Biochemist: Which surface of the target, the HTH-type transcriptional regulator MerD from Acinetobacter calcoaceticus, does this minibinder cover?

The target is: MSAYTVSRLALDAGVSVHIVRDYLLRGLLRPVACTTGGYGLFDDTALQRLRFVRAAFEAGIGLDALARLCRALDAADGDGASAQLAVLRQLVERRREALASLEMQLAAMPTEPAQHAESLP

The starting binder is: SDEEEAEENRTIAEELQPILNIVMKNHRKVLKNKSKLSKEKIRKAKANMLKALRLARNAAEGRIASSKKPSAVLDDIHRKITAAIEEVEKLN

Structure prediction before any mutation:
Amino acid sequence: MSAYTVSRLALDAGVSVHIVRDYLLRGLLRPVACTTGGYGLFDDTALQRLRFVRAAFEAGIGLDALARLCRALDAADGDGASAQLAVLRQLVERRREALASLEMQLAAMPTEPAQHAESLP
Amino acid sequence: SDEEEAEENRTIAEELQPILNIVMKNHRKVLKNKSKLSKEKIRKAKANMLKALRLARNAAEGRIASSKKPSAVLDDIHRKITAAIEEVEKLN
């Protein structure tokens, strides 16, 4: 097992320490050991979760939905985690559809003026 | 760069120092109150202190192993944590 400080976790995930601390407050991360002063140590599971949450966030998934999944996983609530995964899969599908629609609109966008309009006296 | 790695190592050592300080403050409190504490409370306190110290030592060792160059600050905090583990292990 590998242990990480906050700054090492941030470095290995390619994010700022501010993001790691924000995710702690939101329940997206949990330390493997924590002092009463708020200093925490993290393990490889925390690094994997941080990378997952960042990837989902950058794909347009809201932190509230991700926090609900993380809380269910941390509570060992298998039914709750399954429900949240279904919600997340649906959100991902909606975004895929929206991007496909936008791509079609961009491809259809005219780049040349209409010849008929230019010929009117 | 070498300068970025050195700064990162200083930051990591600075994050480990408070963990060491808090655990050893608790160790001194346990020693001071040993006659007033049950054997079970002493055993649990010892296990908790060693868990935290061993995780902190693991974090220092992992960073030392991944660093391109030796780091005096990481070596120093690693030595201090190792000595702290030896002291807490003596608790009975």

Structural biologist: Its first two helices cover the target's N-terminal loop, the helix bearing Ser7, Arg8 and Leu11, and the strands around Thr35, Tyr39 and Leu41. All structures and outcomes here are computed, not measured.

Biochemist: Take the best design so far as the baseline. Does swapping the binder's Glu15 to Thr, Ala56 to Trp and Asn58 to His compromise recognition?

Structural biologist: Yes, predicted recognition suffers badly, and no reliable pose emerges. In the baseline, Glu15 hydrogen-bonds to target Thr5 and Ser7, and Asn58 to the backbone of Met1 and Ala3. Threonine may fall short or tryptophan crowd the interface, but the effects can't be separated.

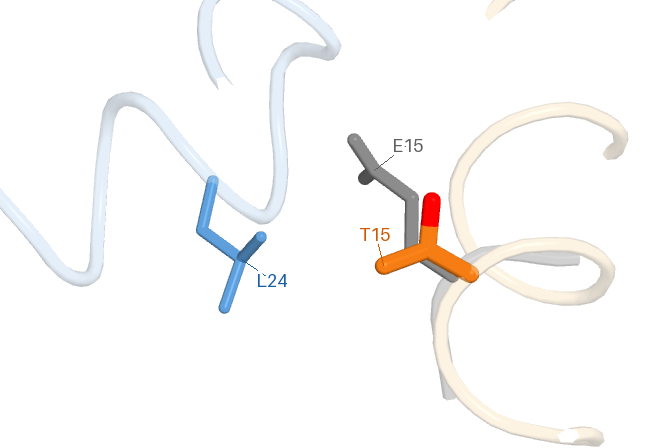
Glu15 to Thr near target Leu24, with the old binder overlaid on the new pose, the old side chain gray, the new orange and the target blue. Each close-up shows one of several predicted models, with close polar atoms joined by dashes; a bond that most other predictions lack is treated as absent in the text.

Biochemist: Is the mutant with Glu8 to Val, Ile22 to Thr and Ala59 to Ser a stronger or weaker binder?

Structural biologist: Much weaker, by prediction. Val8 only grazes target Leu11, where glutamate packed, and Pro18 loses target Tyr39. Thr22 still meets target Thr35, and Ser59 adds a hydrogen bond to the target's Ala3 backbone, apparently without compensating.

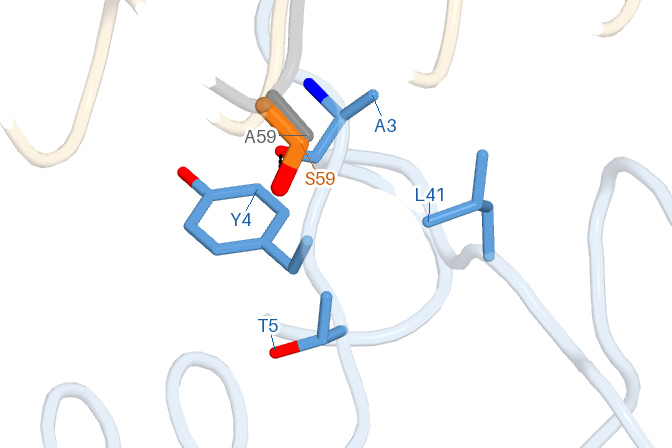
Ala59 to Ser, with target Ala3, Tyr4, Thr5 and Leu41.

Biochemist: Any binding benefit from Glu15 to Thr, Lys51 to Val and Ser66 to Tyr?

Structural biologist: None. They're a large predicted liability, leaving the binder's placement uncertain. Lys51 and Ser66 have only marginal contacts to lose, so I suspect the loss of Glu15's hydrogen bonds, though neither mutant carrying that swap isolates it.

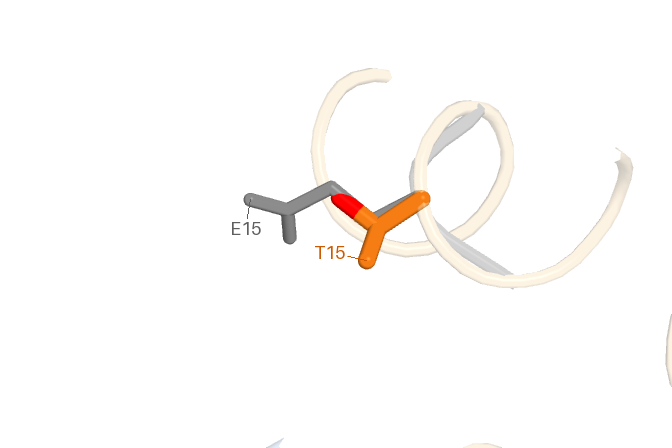
Glu15 to Thr, with the old binder overlaid on the new pose.

Biochemist: Is binding preserved with Ile19 to Val?

Structural biologist: No, predicted binding is reduced. Isoleucine rests against target Thr35 and Leu41, whereas valine merely brushes Thr35 and Tyr39. Being one carbon smaller, it probably underfills the space over the strands.

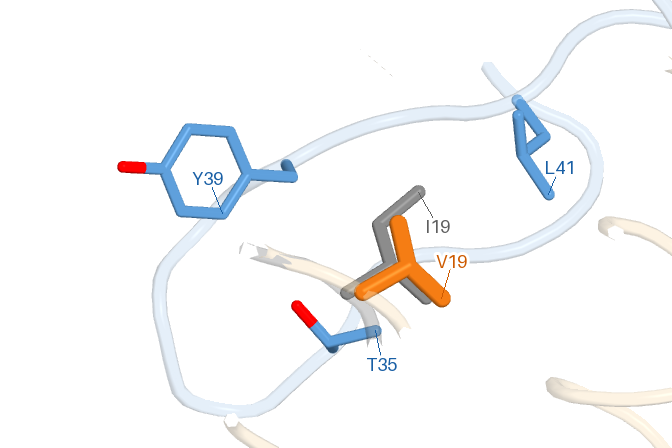
Ile19 to Val, with target Thr35, Tyr39 and Leu41.

Biochemist: Would His27 to Leu, Gly62 to Gln and Arg63 to Gln help or hurt?

Structural biologist: Hurt, the prediction says. Gln63 replaces a like-charge approach to target Arg8 with a hydrogen bond, and Gln62 gains bonds to target Ser2 and the Ala3 backbone. Position 27 has no lasting target contact either way. These contacts don't explain the decline.

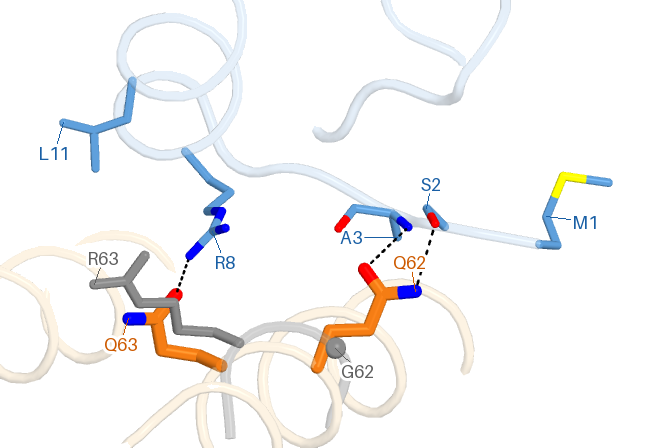
Gly62 to Gln and Arg63 to Gln, with target Ser2, Ala3 and Arg8.

Biochemist: Do Lys41 to Glu, Ala59 to Gln and Thr82 to Asn compromise recognition?

Structural biologist: Yes, severely in the model, which gives no dependable pose. Of the original residues, only Ala59 steadily touches the target, at Ala3, so glutamine may be too large there. The other swaps could also affect the binder's fold.

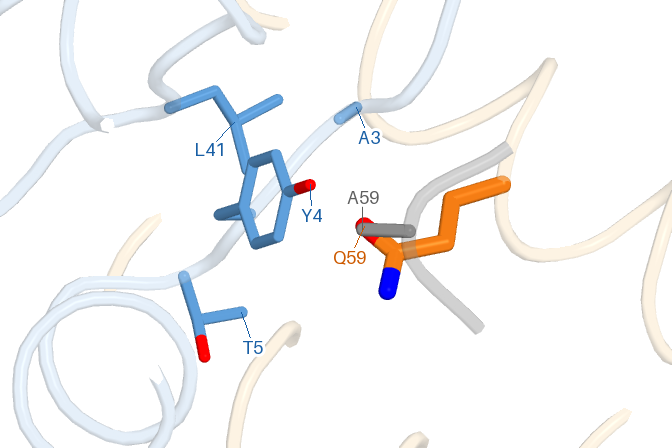
Ala59 to Gln, with target Ala3, Tyr4, Thr5 and Leu41.

Biochemist: Is the Pro18 to Lys mutant stronger or weaker than the baseline?

Structural biologist: Far weaker, as computed. Lysine keeps proline's contact with target Tyr39 and adds a hydrogen bond, but binder Asn58 loses its hold on target Ala3. The binder may shift, sacrificing one edge for the other.

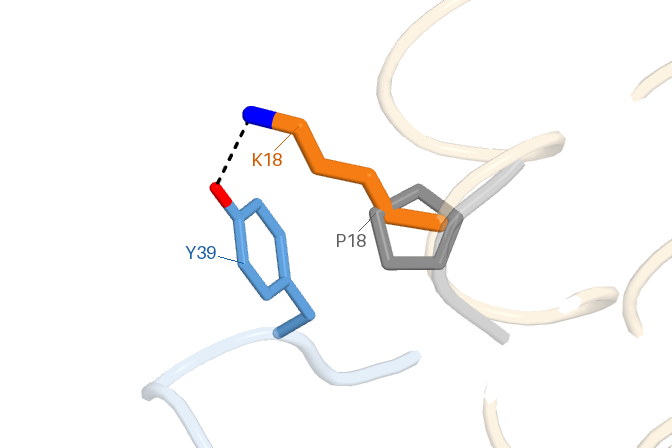
Pro18 to Lys, with target Tyr39.

Biochemist: Any benefit from Ala59 to Trp?

Structural biologist: None, it's a major predicted liability by itself. Alanine fits against target Ala3, while tryptophan yields no trustworthy pose. I infer that there is very little room here.

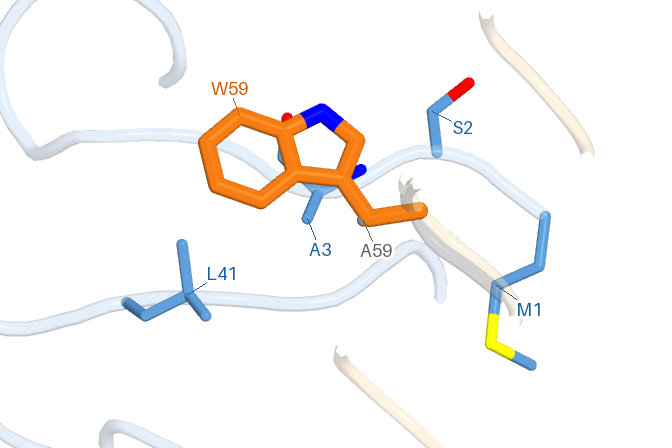
Ala59 to Trp near target Met1, Ser2, Ala3 and Leu41, with the old binder overlaid on the new pose.

Biochemist: Is binding preserved with Ala56 to Lys, Ala59 to Ile and Arg63 to Glu?

Structural biologist: No, it's expected to drop sharply, and the pose is unresolved. Glutamate should suit target Arg8 better than arginine does, but enlarging both alanines, beside target Leu41 and Ala3, plausibly keeps the second helix from seating.

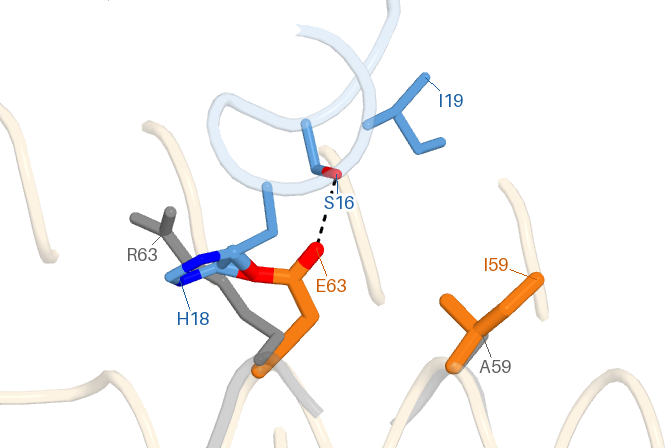
Arg63 to Glu and Ala59 to Ile near target Ser16, His18 and Ile19, with the old binder overlaid on the new pose.

Biochemist: Would Ile22 to Ser help or hurt?

Structural biologist: Help, by prediction, so Ser22 enters the baseline. Serine touches target Thr35 as isoleucine does, and binder Leu55 gains contact with target Ala3. A small polar group may suit the turn between the strands. The earlier threonine came with other swaps, so it doesn't test that idea.

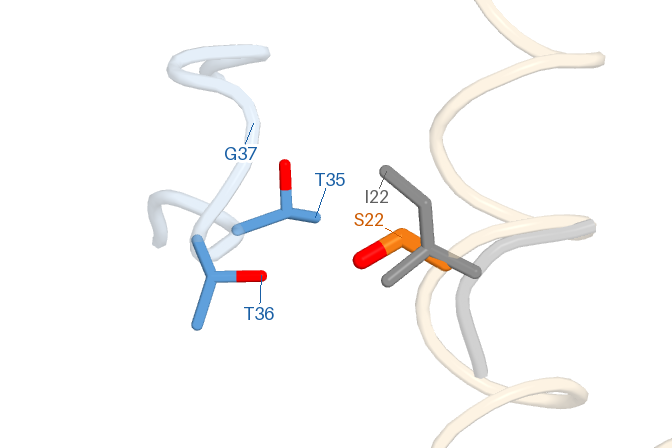
Ile22 to Ser, with target Thr35, Thr36 and Gly37.

Biochemist: Do Pro18 to Ala, Gly62 to Asp and Arg63 to Glu compromise recognition?

Structural biologist: No, predicted recognition is about the same, and the baseline stays. Ala18 retains target Tyr39, Asp62 bonds to the target's Ala3 backbone, and Glu63 forms a salt bridge with target Arg8. However, Asn58 loses its bonds to the target backbone and Ile19 leaves target Thr35, perhaps cancelling those gains.

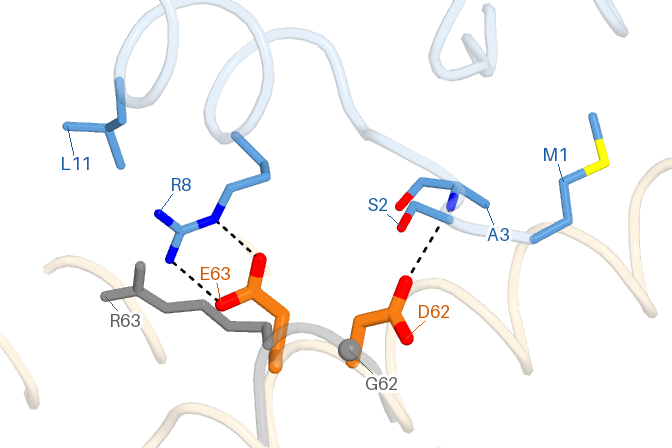
Arg63 to Glu and Gly62 to Asp, with target Ala3, Arg8 and Leu11.

Biochemist: Stronger or weaker with Asn58 to His, Gly62 to Trp and Arg63 to Asp?

Structural biologist: Much weaker in the model. Asp63 pairs with target Arg8, but His58 lacks asparagine's bond to the target's Ala3 backbone, and Trp62 finds no stable partner. Binder Ile19 and Leu55 also lose packing. A salt bridge evidently can't rescue this combination.

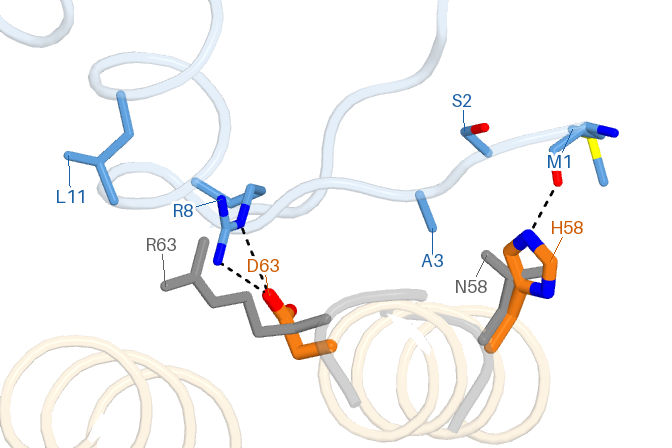
Asn58 to His and Arg63 to Asp, with target Met1, Ser2, Ala3 and Arg8.

Biochemist: Any binding benefit from Thr11 to His?

Structural biologist: None, it's a predicted liability. Either residue only skims target Ser7, and although binder Arg63 stops packing against target Arg8, the contacts offer no clear cause.

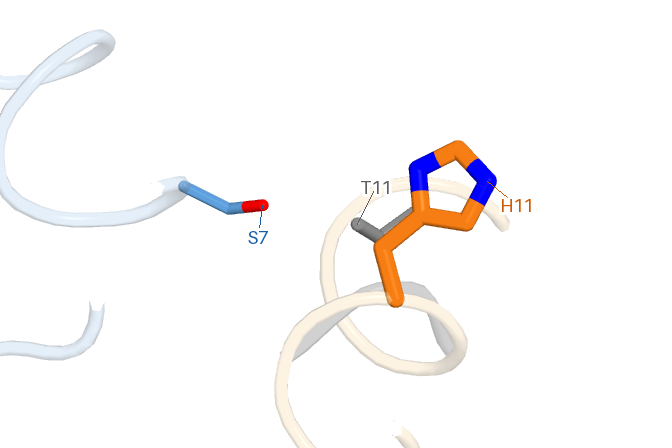
Thr11 to His, with target Ser7.

Biochemist: Is binding preserved with Ser22 to Asp, Ala52 to Ile and Ser66 to Arg?

Structural biologist: Preserved and improved, as predicted, and all three join the baseline. Asp22 keeps serine's contact with target Thr35, reaches Tyr39, and hydrogen-bonds to Thr35 and the Gly37 backbone. A carboxylate suits such hydroxyl and amide donors. Ile52 lightly touches more of the strands than alanine does, and Arg66 makes a salt bridge with target Asp12, despite lying near target Arg8. No single swap can take the credit.

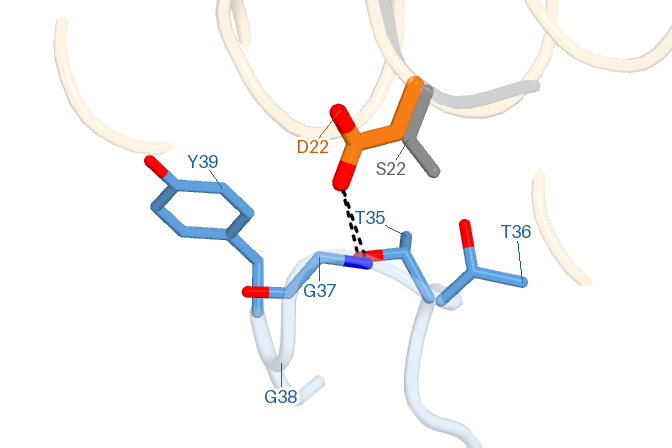
Ser22 to Asp, with target Thr35 through Tyr39.

Biochemist: Would Pro18 to Met, Arg28 to Lys and Asn58 to Ile help or hurt?

Structural biologist: They're predicted to help, and this mutant becomes the baseline. Ile58 trades asparagine's hydrogen bonds for packing across target Met1, Ser2 and Ala3. Met18 keeps target Tyr39 and may suit a helix better than proline, while position 28 stays off the interface. Binder Lys51 gains a bond to the target's Val32 backbone, though Arg66 loses its salt bridge. The gain belongs to the set.

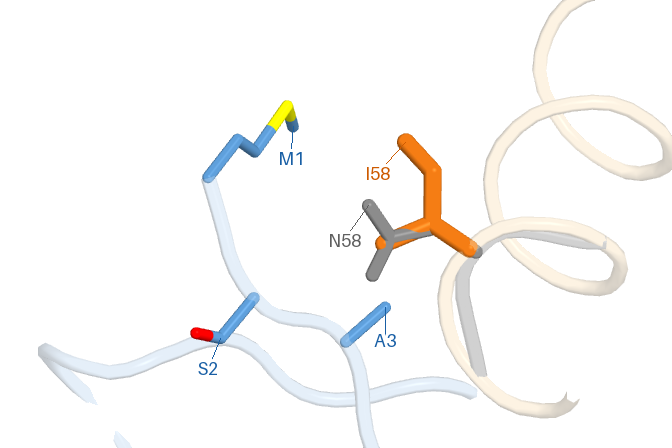
Asn58 to Ile, with target Met1, Ser2 and Ala3.

Biochemist: Do Ile19 to Met, Ala56 to Phe and Ile58 to Gly compromise recognition?

Structural biologist: Yes, predicted recognition falls steeply. Phe56 reaches target Thr35 and Leu41, but Met19 gives up Thr35, and Gly58 retains just a glancing contact with target Met1. Glycine may also loosen the helix, though the swaps aren't tested separately.

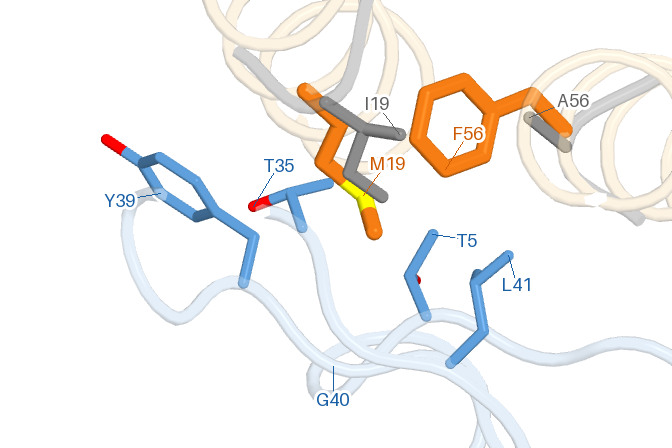
Ile19 to Met and Ala56 to Phe, with target Thr35, Tyr39 and Leu41.

Biochemist: Which design ranks highest overall?

Structural biologist: The one carrying Met18, Asp22, Lys28, Ile52, Ile58 and Arg66, predicted to bind far better than the start, with a confidently modelled interface.

Its sequence is: SDEEEAEENRTIAEELQMILNDVMKNHKKVLKNKSKLSKEKIRKAKANMLKILRLARIAAEGRIARSKKPSAVLDDIHRKITAAIEEVEKLN

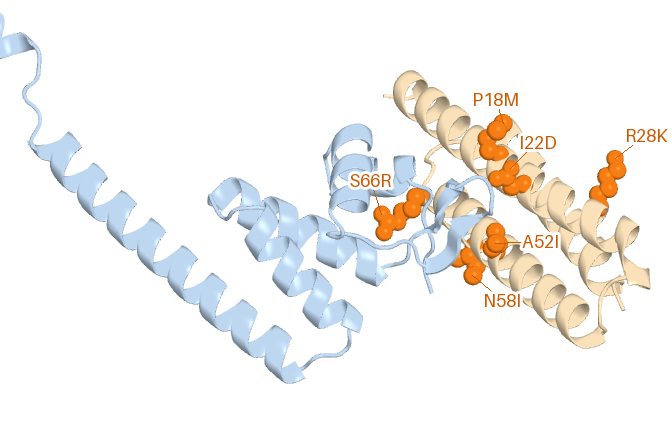
The final complex, with the target pale blue, the binder pale orange and side chains differing from the start as orange spheres.

Biochemist: So what does this target want from a binder?

Structural biologist: On the binder's first helix, the predictions favor Glu15 bonding to target Thr5 and Ser7, flanked by nonpolar Ile12 and Leu16. Over the target's strands they favor Ile19 and a short polar residue at 22, with Asp22 and Met18 in the best combination. On the second helix, they favor nonpolar Leu55 and Ile58 against the target's N-terminal loop, with a tiny Ala59.

They argue against bulk at binder position 59, valine at 19, lysine at 18 and histidine at 11. Less certainly, since those swaps come in groups, avoid shortening Glu15, enlarging Ala56 or putting glycine at 58. Extra hydrogen bonds, or a salt bridge to target Arg8, don't ensure better predicted binding, particularly when contacts elsewhere are lost.